Biochemist: Which surface of the target, a bacterial XRE family transcriptional regulator, does this nanobody cover? Both chains are numbered sequentially, without an antibody scheme.

Target: MPELPKHTVSSGNVFADMGLPDAEELLAKADLAIQISCIIEERELTQAEAAELLRIDQPKVSALVRGRLEGFSIERLTRFLNALGQDVEIVVRPKPRSERHGRTRVISRRRSAPAARAS

Starting binder: EVQLLESGGGEVQPGGSLRLSCAASGFIFGLHWMSWYRQAPGKQREWVSTIRQTGKTNYAESVKGRFTISRDNAKNTLYLQMSSLRAEDTAVYYCAKIDYDLPNPIPTEDDVDYWGQGTLVTVKP

The two are predicted to dock like this:
């Protein structure tokens, strides 16, 4: 019986859990899409207004915010962030010695919304 | 496939506290609004709280000041911290994944994409 992974905790990658190729790339796309979605909402843009700013049609905006990322490259997602007024910095660091190969991650520590703020 | 698995329900005295958890899988958790709903015996399911992908929260008037919704996107987990519990809070609590595009912060059942199985909270008399 194929067992689906129960959780995609931070080390977990929903795309790897589903057996998809290029799971690290897809996770990076997802992280970029989350930032784009947050900015669109924070600026109170309609999908039509977002489409105009990003120079794509509304169905593409809808696909992006719903996580249908097959039609988007990492390059294109970074250009969307630039269009929304964000600088995108790419930082390359050596892999930890304990890892057999390097990994690609998107990090947005400048964002201040930590998930768990239990009082 | 999308799964939402609630836990943390149980029996508690009036004035007590419980923390509900909802483990999510099968979708990009951080992109979606997430909600808690509840259903008391013999009543319609009602909205409790929503948290957006931005972290912005909204609450039903009946639970404001007593319940806190939160999310941990690194763990793909939604939480509901309940305090000052009352008998009227007795219900099955459901985790819900919301279809994005809503301008209204109080989604209806038609706006829910996926439901969890629910976890029972009982506040003893």
């Amino acid at each position: 019986m194929p067992e689906l992974p129960k959780h995609t905790v931070s080390s977990g990658n929903v795309f790897a859990d589903m057996g998809l190729p290029d799971a690290e790339e897809l996770l990076a796309k997802a992280d970029l899409a989350i930032q784009i979605s947050c900015i669109i909402e924070e600026r109170e843009l309609t999908q039509a207004e977002a489409a105009e700013l990003l120079r794509i049609d509304q169905p593409k905006v809808s696909a992006l915010v719903r996580g249908r990322l097959e039609g988007f490259s990492i390059e294109r997602l970074t250009r969307f962030l630039n269009a929304l007024g964000q600088d995108v910095e790419i930082v390359v660091r050596p892999k930890p010695r304990s890892e057999r190969h390097g990994r690609t991650r998107v990090i947005s520590r400048r964002r201040s919304a930590p998930a768990a703020r239990a009082s | 496939e999308v799964q939402l698995l609630e836990s943390g329900g149980g029996e508690v005295q009036p004035g007590g506290s419980l923390r509900l958890s909802c483990a999510a899988s099968g979708f990009i958790f951080g992109l979606h609004w997430m909600s808690w709903y509840r259903q008391a015996p013999g009543k319609q399911r009602e909205w409790v709280s929503t948290i957006r992908q931005t972290g912005k929260t909204n609450y039903a008037e009946s639970v404001k000041g007593r319940f806190t919704i939160s999310r941990d996107n690194a763990k793909n987990t939604l939480y509901l911290q309940m305090s000052s519990l009352r008998a009227e809070d007795t219900a099955v609590y459901y985790c819900a994944k919301i279809d994005y595009d809503l301008p209204n912060p109080i989604p209806t059942e038609d706006d829910v994409d996926y439901w969890g199985q629910g976890t029972l909270v009982t506040v003893k008399p």

Structural biologist: A mostly helical one. In CDR1, binder Ile28 rests against target Phe15, Ala30, Ile34 and Gly67. CDR2 covers target Ser37, Cys38 and Glu41, while CDR3 reaches target Gln47, Val65 and Arg66. Every structure and binding effect here is computed, not measured.

Biochemist: In the first trial, is Phe27Leu/Thr54Val predicted to bind more strongly?

Structural biologist: No, it appears to bind more weakly. Binder position 27 only grazes target Val14 either way. Valine at 54 loses threonine's hydroxyl but keeps its contacts with target Cys38 and Glu41, adding Glu42. The pose shifts, but these contacts don't explain the loss. The starting sequence remains the working design.

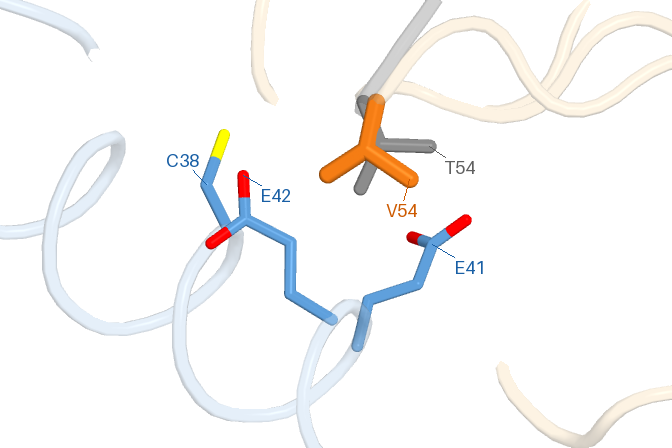
Thr54Val beside target Cys38, Glu41 and Glu42, with the old side chain gray, the new one orange and target residues blue. Dashes in these pictures mark polar contacts in a single prediction; the text follows the consensus of the predictions, so the two can differ.

Biochemist: What would you expect from His32Tyr/Thr54Ser/Asp99Glu/Val112Ile?

Structural biologist: Much weaker binding, probably, with no reliable placement on the target. Binder His32 and Asp99 both hold target Arg66, by packing and a salt bridge, so larger replacements may disturb that fit. Binder Thr54 also loses a methyl group at the interface, while Val112 has no steady contact to lose.

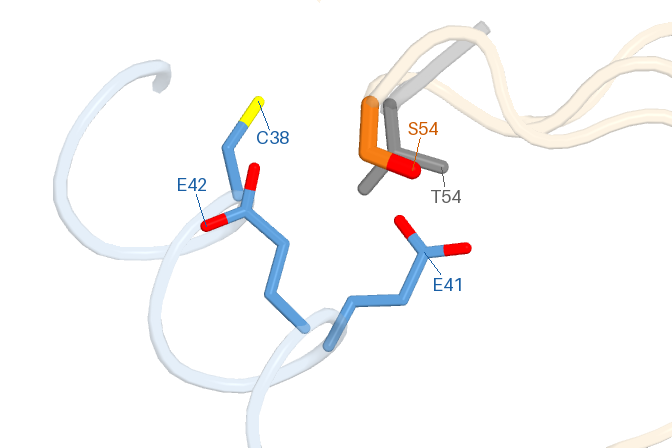
Thr54Ser beside target Cys38, Glu41 and Glu42.

Biochemist: Is predicted binding worse or better with Leu31Arg/Tyr100Arg?

Structural biologist: Far worse, and no convincing complex emerges. Binder Leu31 lies against target Ile34, Val65 and Arg66, and binder Tyr100 meets the last two. Two positive charges probably suit neither the hydrophobic patch nor its neighboring arginine.

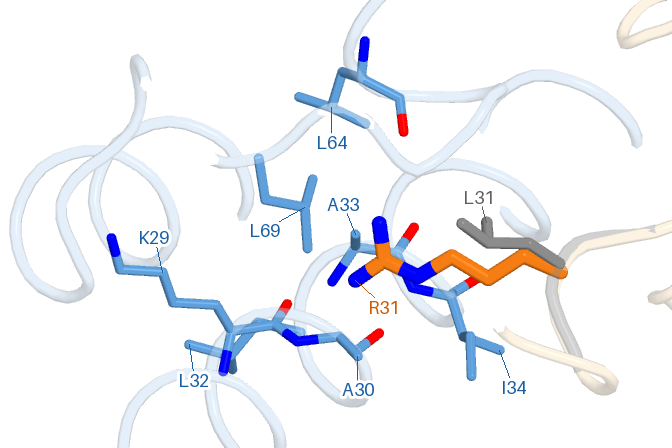
Leu31Arg overlaid on the earlier pose, near target Ala30, Ala33, Ile34 and Leu64.

Biochemist: Your verdict on Leu31Tyr/Gln53Trp/Asp99Trp/Tyr100Leu: help, hindrance or neither?

Structural biologist: A large predicted hindrance, leaving the binder's position uncertain. Bulky rings replace the binder's Leu31, its Gln53, which hydrogen-bonds to target Ser37, and its Asp99, which pairs with target Arg66. Crowding and lost polar partners are both plausible causes.

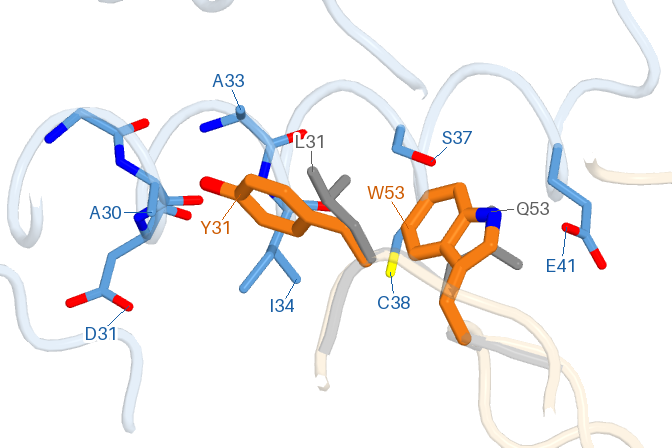
Leu31Tyr and Gln53Trp overlaid on the earlier pose, near target Ile34, Ser37, Cys38 and Glu41.

Biochemist: Weaker or stronger: the binder with Gly26Tyr/Pro103Gly?

Structural biologist: Stronger, as modelled. Binder Gly26 only brushes target Val14, whereas tyrosine lies against target Asp17 and Met18, plausibly covering useful new surface. Binder position 103 has no steady contact either way, though glycine could loosen the loop, so neither swap gets sole credit. The pose shifts, costing binder Gln53 its bond to the target Ser37 backbone and binder Tyr100 its packing against target Val65. This becomes the working design.

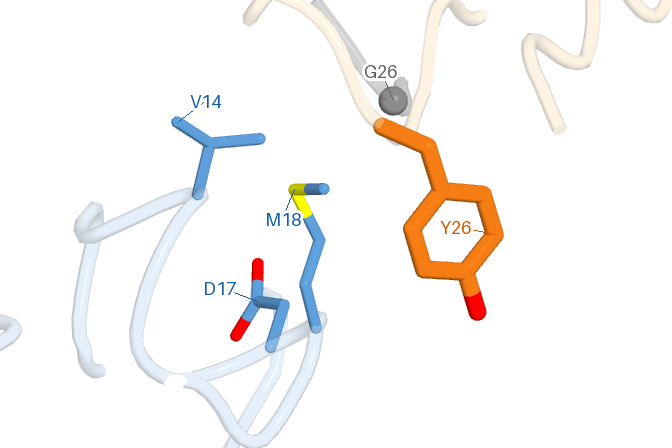
Gly26Tyr beside target Val14, Asp17 and Met18.

Biochemist: If Tyr26Val/Leu31Ile/Arg52Trp/Leu102Phe were made, would binding suffer?

Structural biologist: Yes, it is predicted to suffer badly, with no dependable pose. The new tyrosine goes, as does binder Arg52's salt bridge to target Glu41. Binder Leu102, now nestled against target Ile40, Gln47 and Val65, grows bulkier, and binder Leu31 changes its branching. Any of these could contribute.

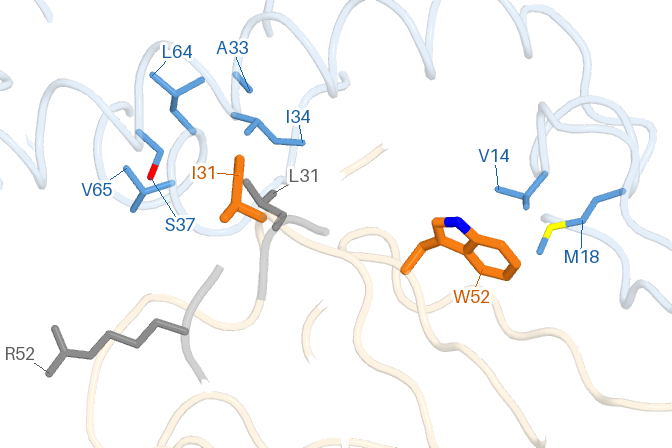
Leu31Ile and Arg52Trp with target Ile34, Ser37 and Val65.

Biochemist: Is Tyr26Thr/Phe27Asn/Gln53Ala/Leu102Gln predicted to bind more strongly?

Structural biologist: No, far more weakly, and it finds no clear seat. Alanine cannot make binder Gln53's side-chain hydrogen bonds to target Ser37 and Glu41. Polar replacements at binder positions 26 and 102 probably also cover target Met18, Ile40 and Val65 less well.

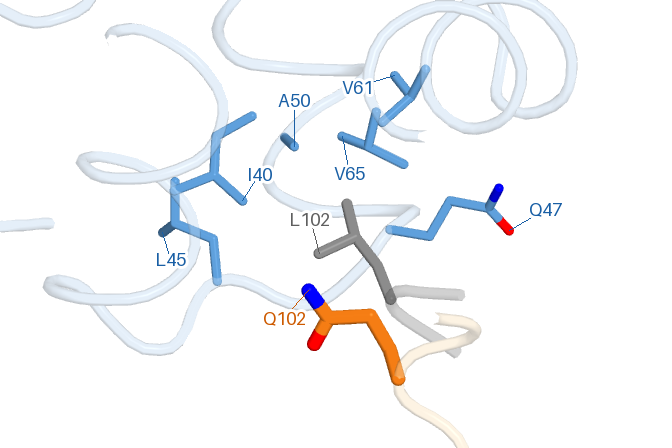
Leu102Gln overlaid on the earlier pose, near target Ile40, Gln47 and Val65.

Biochemist: What should I expect with Gly30Leu/Trp33Asn?

Structural biologist: Expect much weaker binding, without a trustworthy pose. Binder Trp33 both leans on and hydrogen-bonds to target Glu41, which asparagine may be too short to do. Binder Gly30 skims target Ile34, and there may be no room for leucine.

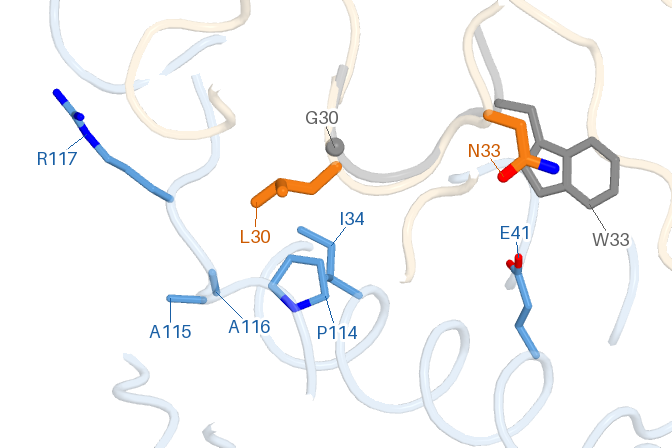
Gly30Leu and Trp33Asn with target Ile34 and Glu41.

Biochemist: Is binding worse or better with Ile28His/Leu31Val/Trp33Tyr/Arg52His?

Structural biologist: Far worse in the prediction, which settles on no clear arrangement. The first two swaps put a more polar and a smaller side chain by target Ile34. The other two replace partners of target Glu41, so both patches may be weakened together.

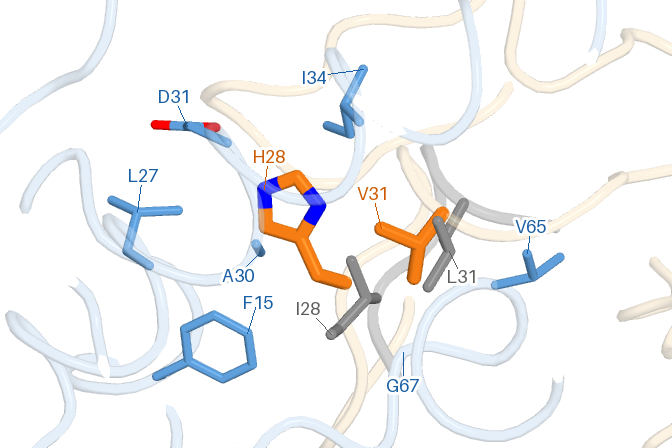
Leu31Val and Ile28His with target Phe15, Ala30, Ile34 and Val65.

Biochemist: Is Thr54Ile a help, a hindrance or neither?

Structural biologist: Neither, really, as computed. Isoleucine keeps target Cys38 and Glu41 and adds Glu42, while binder Asp101 stops packing against target Arg66. As with valine earlier, the extra contact brings no evident gain. The working design keeps threonine.

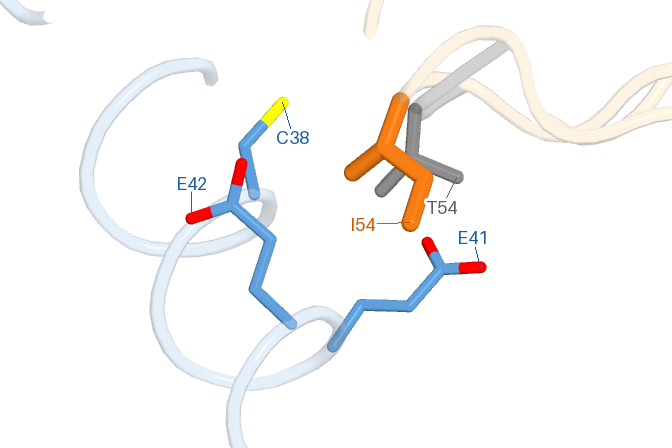
Thr54Ile beside target Cys38, Glu41 and Glu42.

Biochemist: Weaker or stronger with Gln53Arg/Asn58Asp/Tyr100His/Leu102Pro?

Structural biologist: Predicted stronger, so all four enter the working design. Binder Arg53 lies along target Ser37 and Cys38 and takes over the salt bridge to target Glu41 from binder Arg52. Binder Thr54 gains hydrogen bonds to that glutamate too. This may explain the gain, though no swap is isolated. Binder Asp58 has no steady contact, His100 scarcely any, and Pro102 keeps target Gln47 and Val65 but loses Ile40.

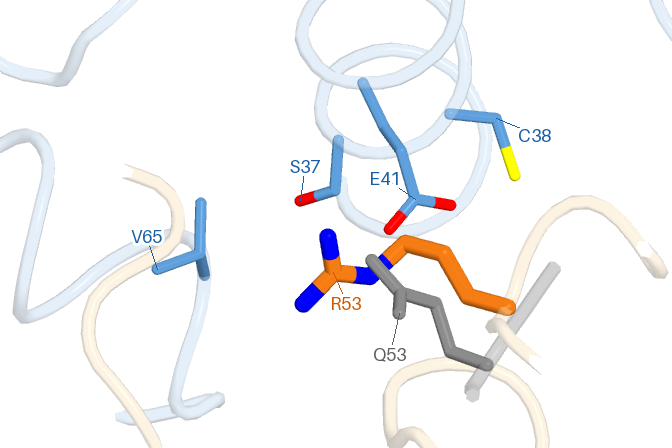
Gln53Arg beside target Ser37, Cys38 and Glu41.

Biochemist: Would binding suffer with the reversal Pro102Leu?

Structural biologist: No, it is expected to hold steady. Leucine trades target Gln47 for Ile40 and keeps Val65. Either nonpolar residue seems to serve, suggesting that the previous gain doesn't depend on proline, which nevertheless stays.

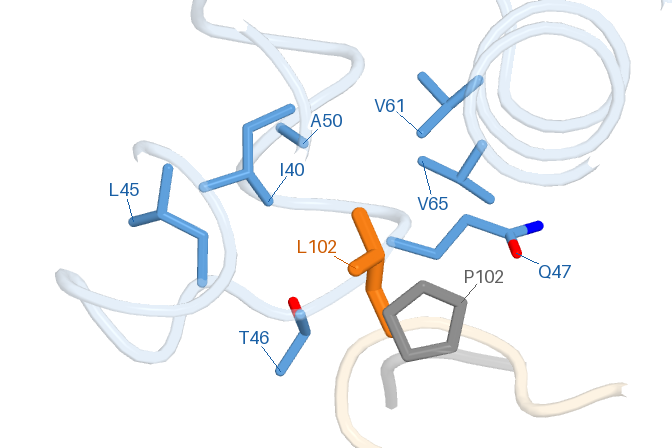
Pro102Leu beside target Ile40, Gln47 and Val65.

Biochemist: Is Asp101Leu predicted to bind more strongly?

Structural biologist: Yes, it appears to. By now the aspartate hardly reaches target Gln47 and Arg66, whereas leucine fits against both, plus Ser62 and Val65. Binder Pro102 gains contact with target Ile40 and Thr46, and a backbone-to-backbone hydrogen bond with target Gln47, although binder Leu31 loses target Arg66. Nonpolar packing seems worth more here than a poorly paired charge. The swap joins the working design.

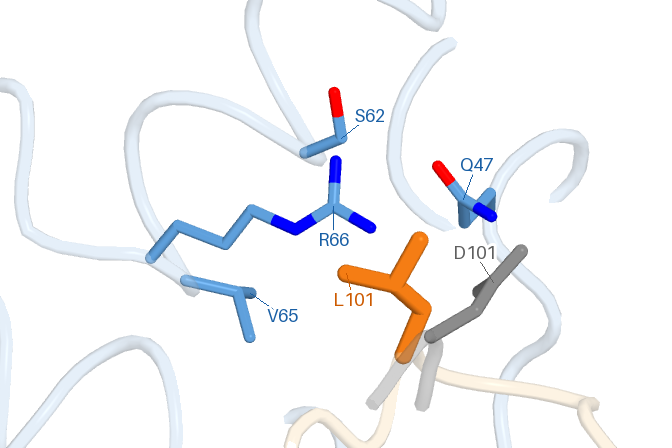
Asp101Leu beside target Gln47, Ser62, Val65 and Arg66.

Biochemist: What would you expect from Arg52Lys/Asp99Ser?

Structural biologist: Likely weaker binding, so neither is kept. Lysine touches target Glu41 just as arginine does, but serine gives up the salt bridge to target Arg66. Binder His32 also loses that arginine, and binder Leu101 loses target Gln47 and Ser62. The missing bridge is the likelier cause, though it isn't tested alone.

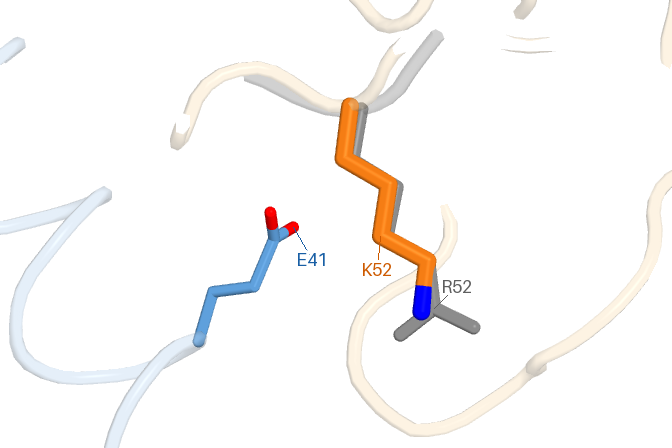
Arg52Lys beside target Glu41.

Biochemist: Worse or better with Arg53Ile/Gly103Gln?

Structural biologist: Predicted binding is far worse. Isoleucine still covers target Ser37, Cys38 and Glu41, with a backbone hydrogen bond to the last, but the salt bridge goes. Binder Gly103 grazes target Leu45 and Thr46, while glutamine makes no steady contact. The pose shifts, pulling binder His32 and Leu101 off target Arg66. Lost charge, lost loop flexibility or both may be responsible.

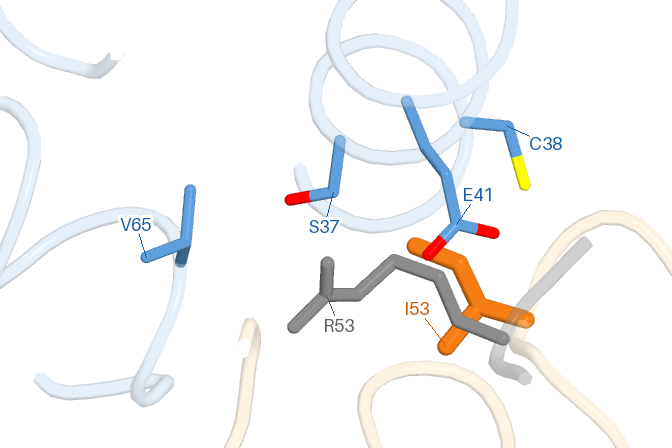
Arg53Ile beside target Ser37, Cys38 and Glu41.

Biochemist: Which design comes out best overall?

Structural biologist: The one carrying Gly26Tyr/Gln53Arg/Asn58Asp/Tyr100His/Asp101Leu/Leu102Pro/Pro103Gly. It is predicted to bind far better than the start, with a confidently modelled interface.

Final binder: EVQLLESGGGEVQPGGSLRLSCAASYFIFGLHWMSWYRQAPGKQREWVSTIRRTGKTDYAESVKGRFTISRDNAKNTLYLQMSSLRAEDTAVYYCAKIDHLPGNPIPTEDDVDYWGQGTLVTVKP

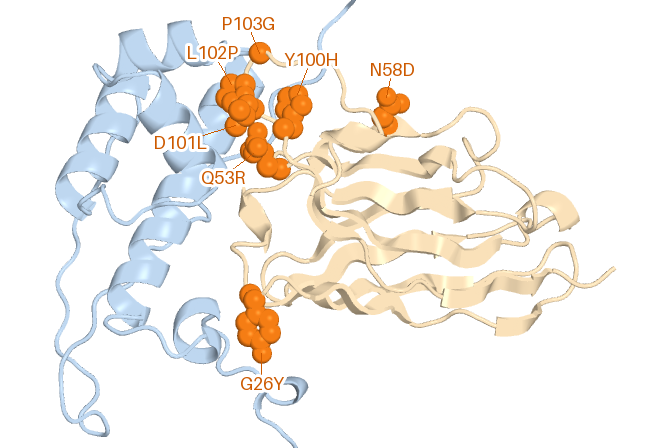
The whole final complex, with the target pale blue, the binder pale orange and side chains that differ from the start as orange spheres.

Biochemist: So what does this target want from a binder?

Structural biologist: The predictions favor nonpolar packing anchored by two salt bridges. Binder Ile28 and Leu31 cover the patch around target Ile34, and binder Tyr26 extends coverage to target Met18. Around target Val65, they favor leucine at binder 101, the only gain traced to a single swap, and proline or leucine at 102. Target Glu41 is best served by binder Arg53 with Trp33 alongside, and target Arg66 by binder Asp99 with His32.

They disfavor removing those charged partners, or putting charged or bulky residues at binder 31, though these warnings all rest on combined swaps. Extra hydrophobic bulk at binder 54 offers no predicted benefit.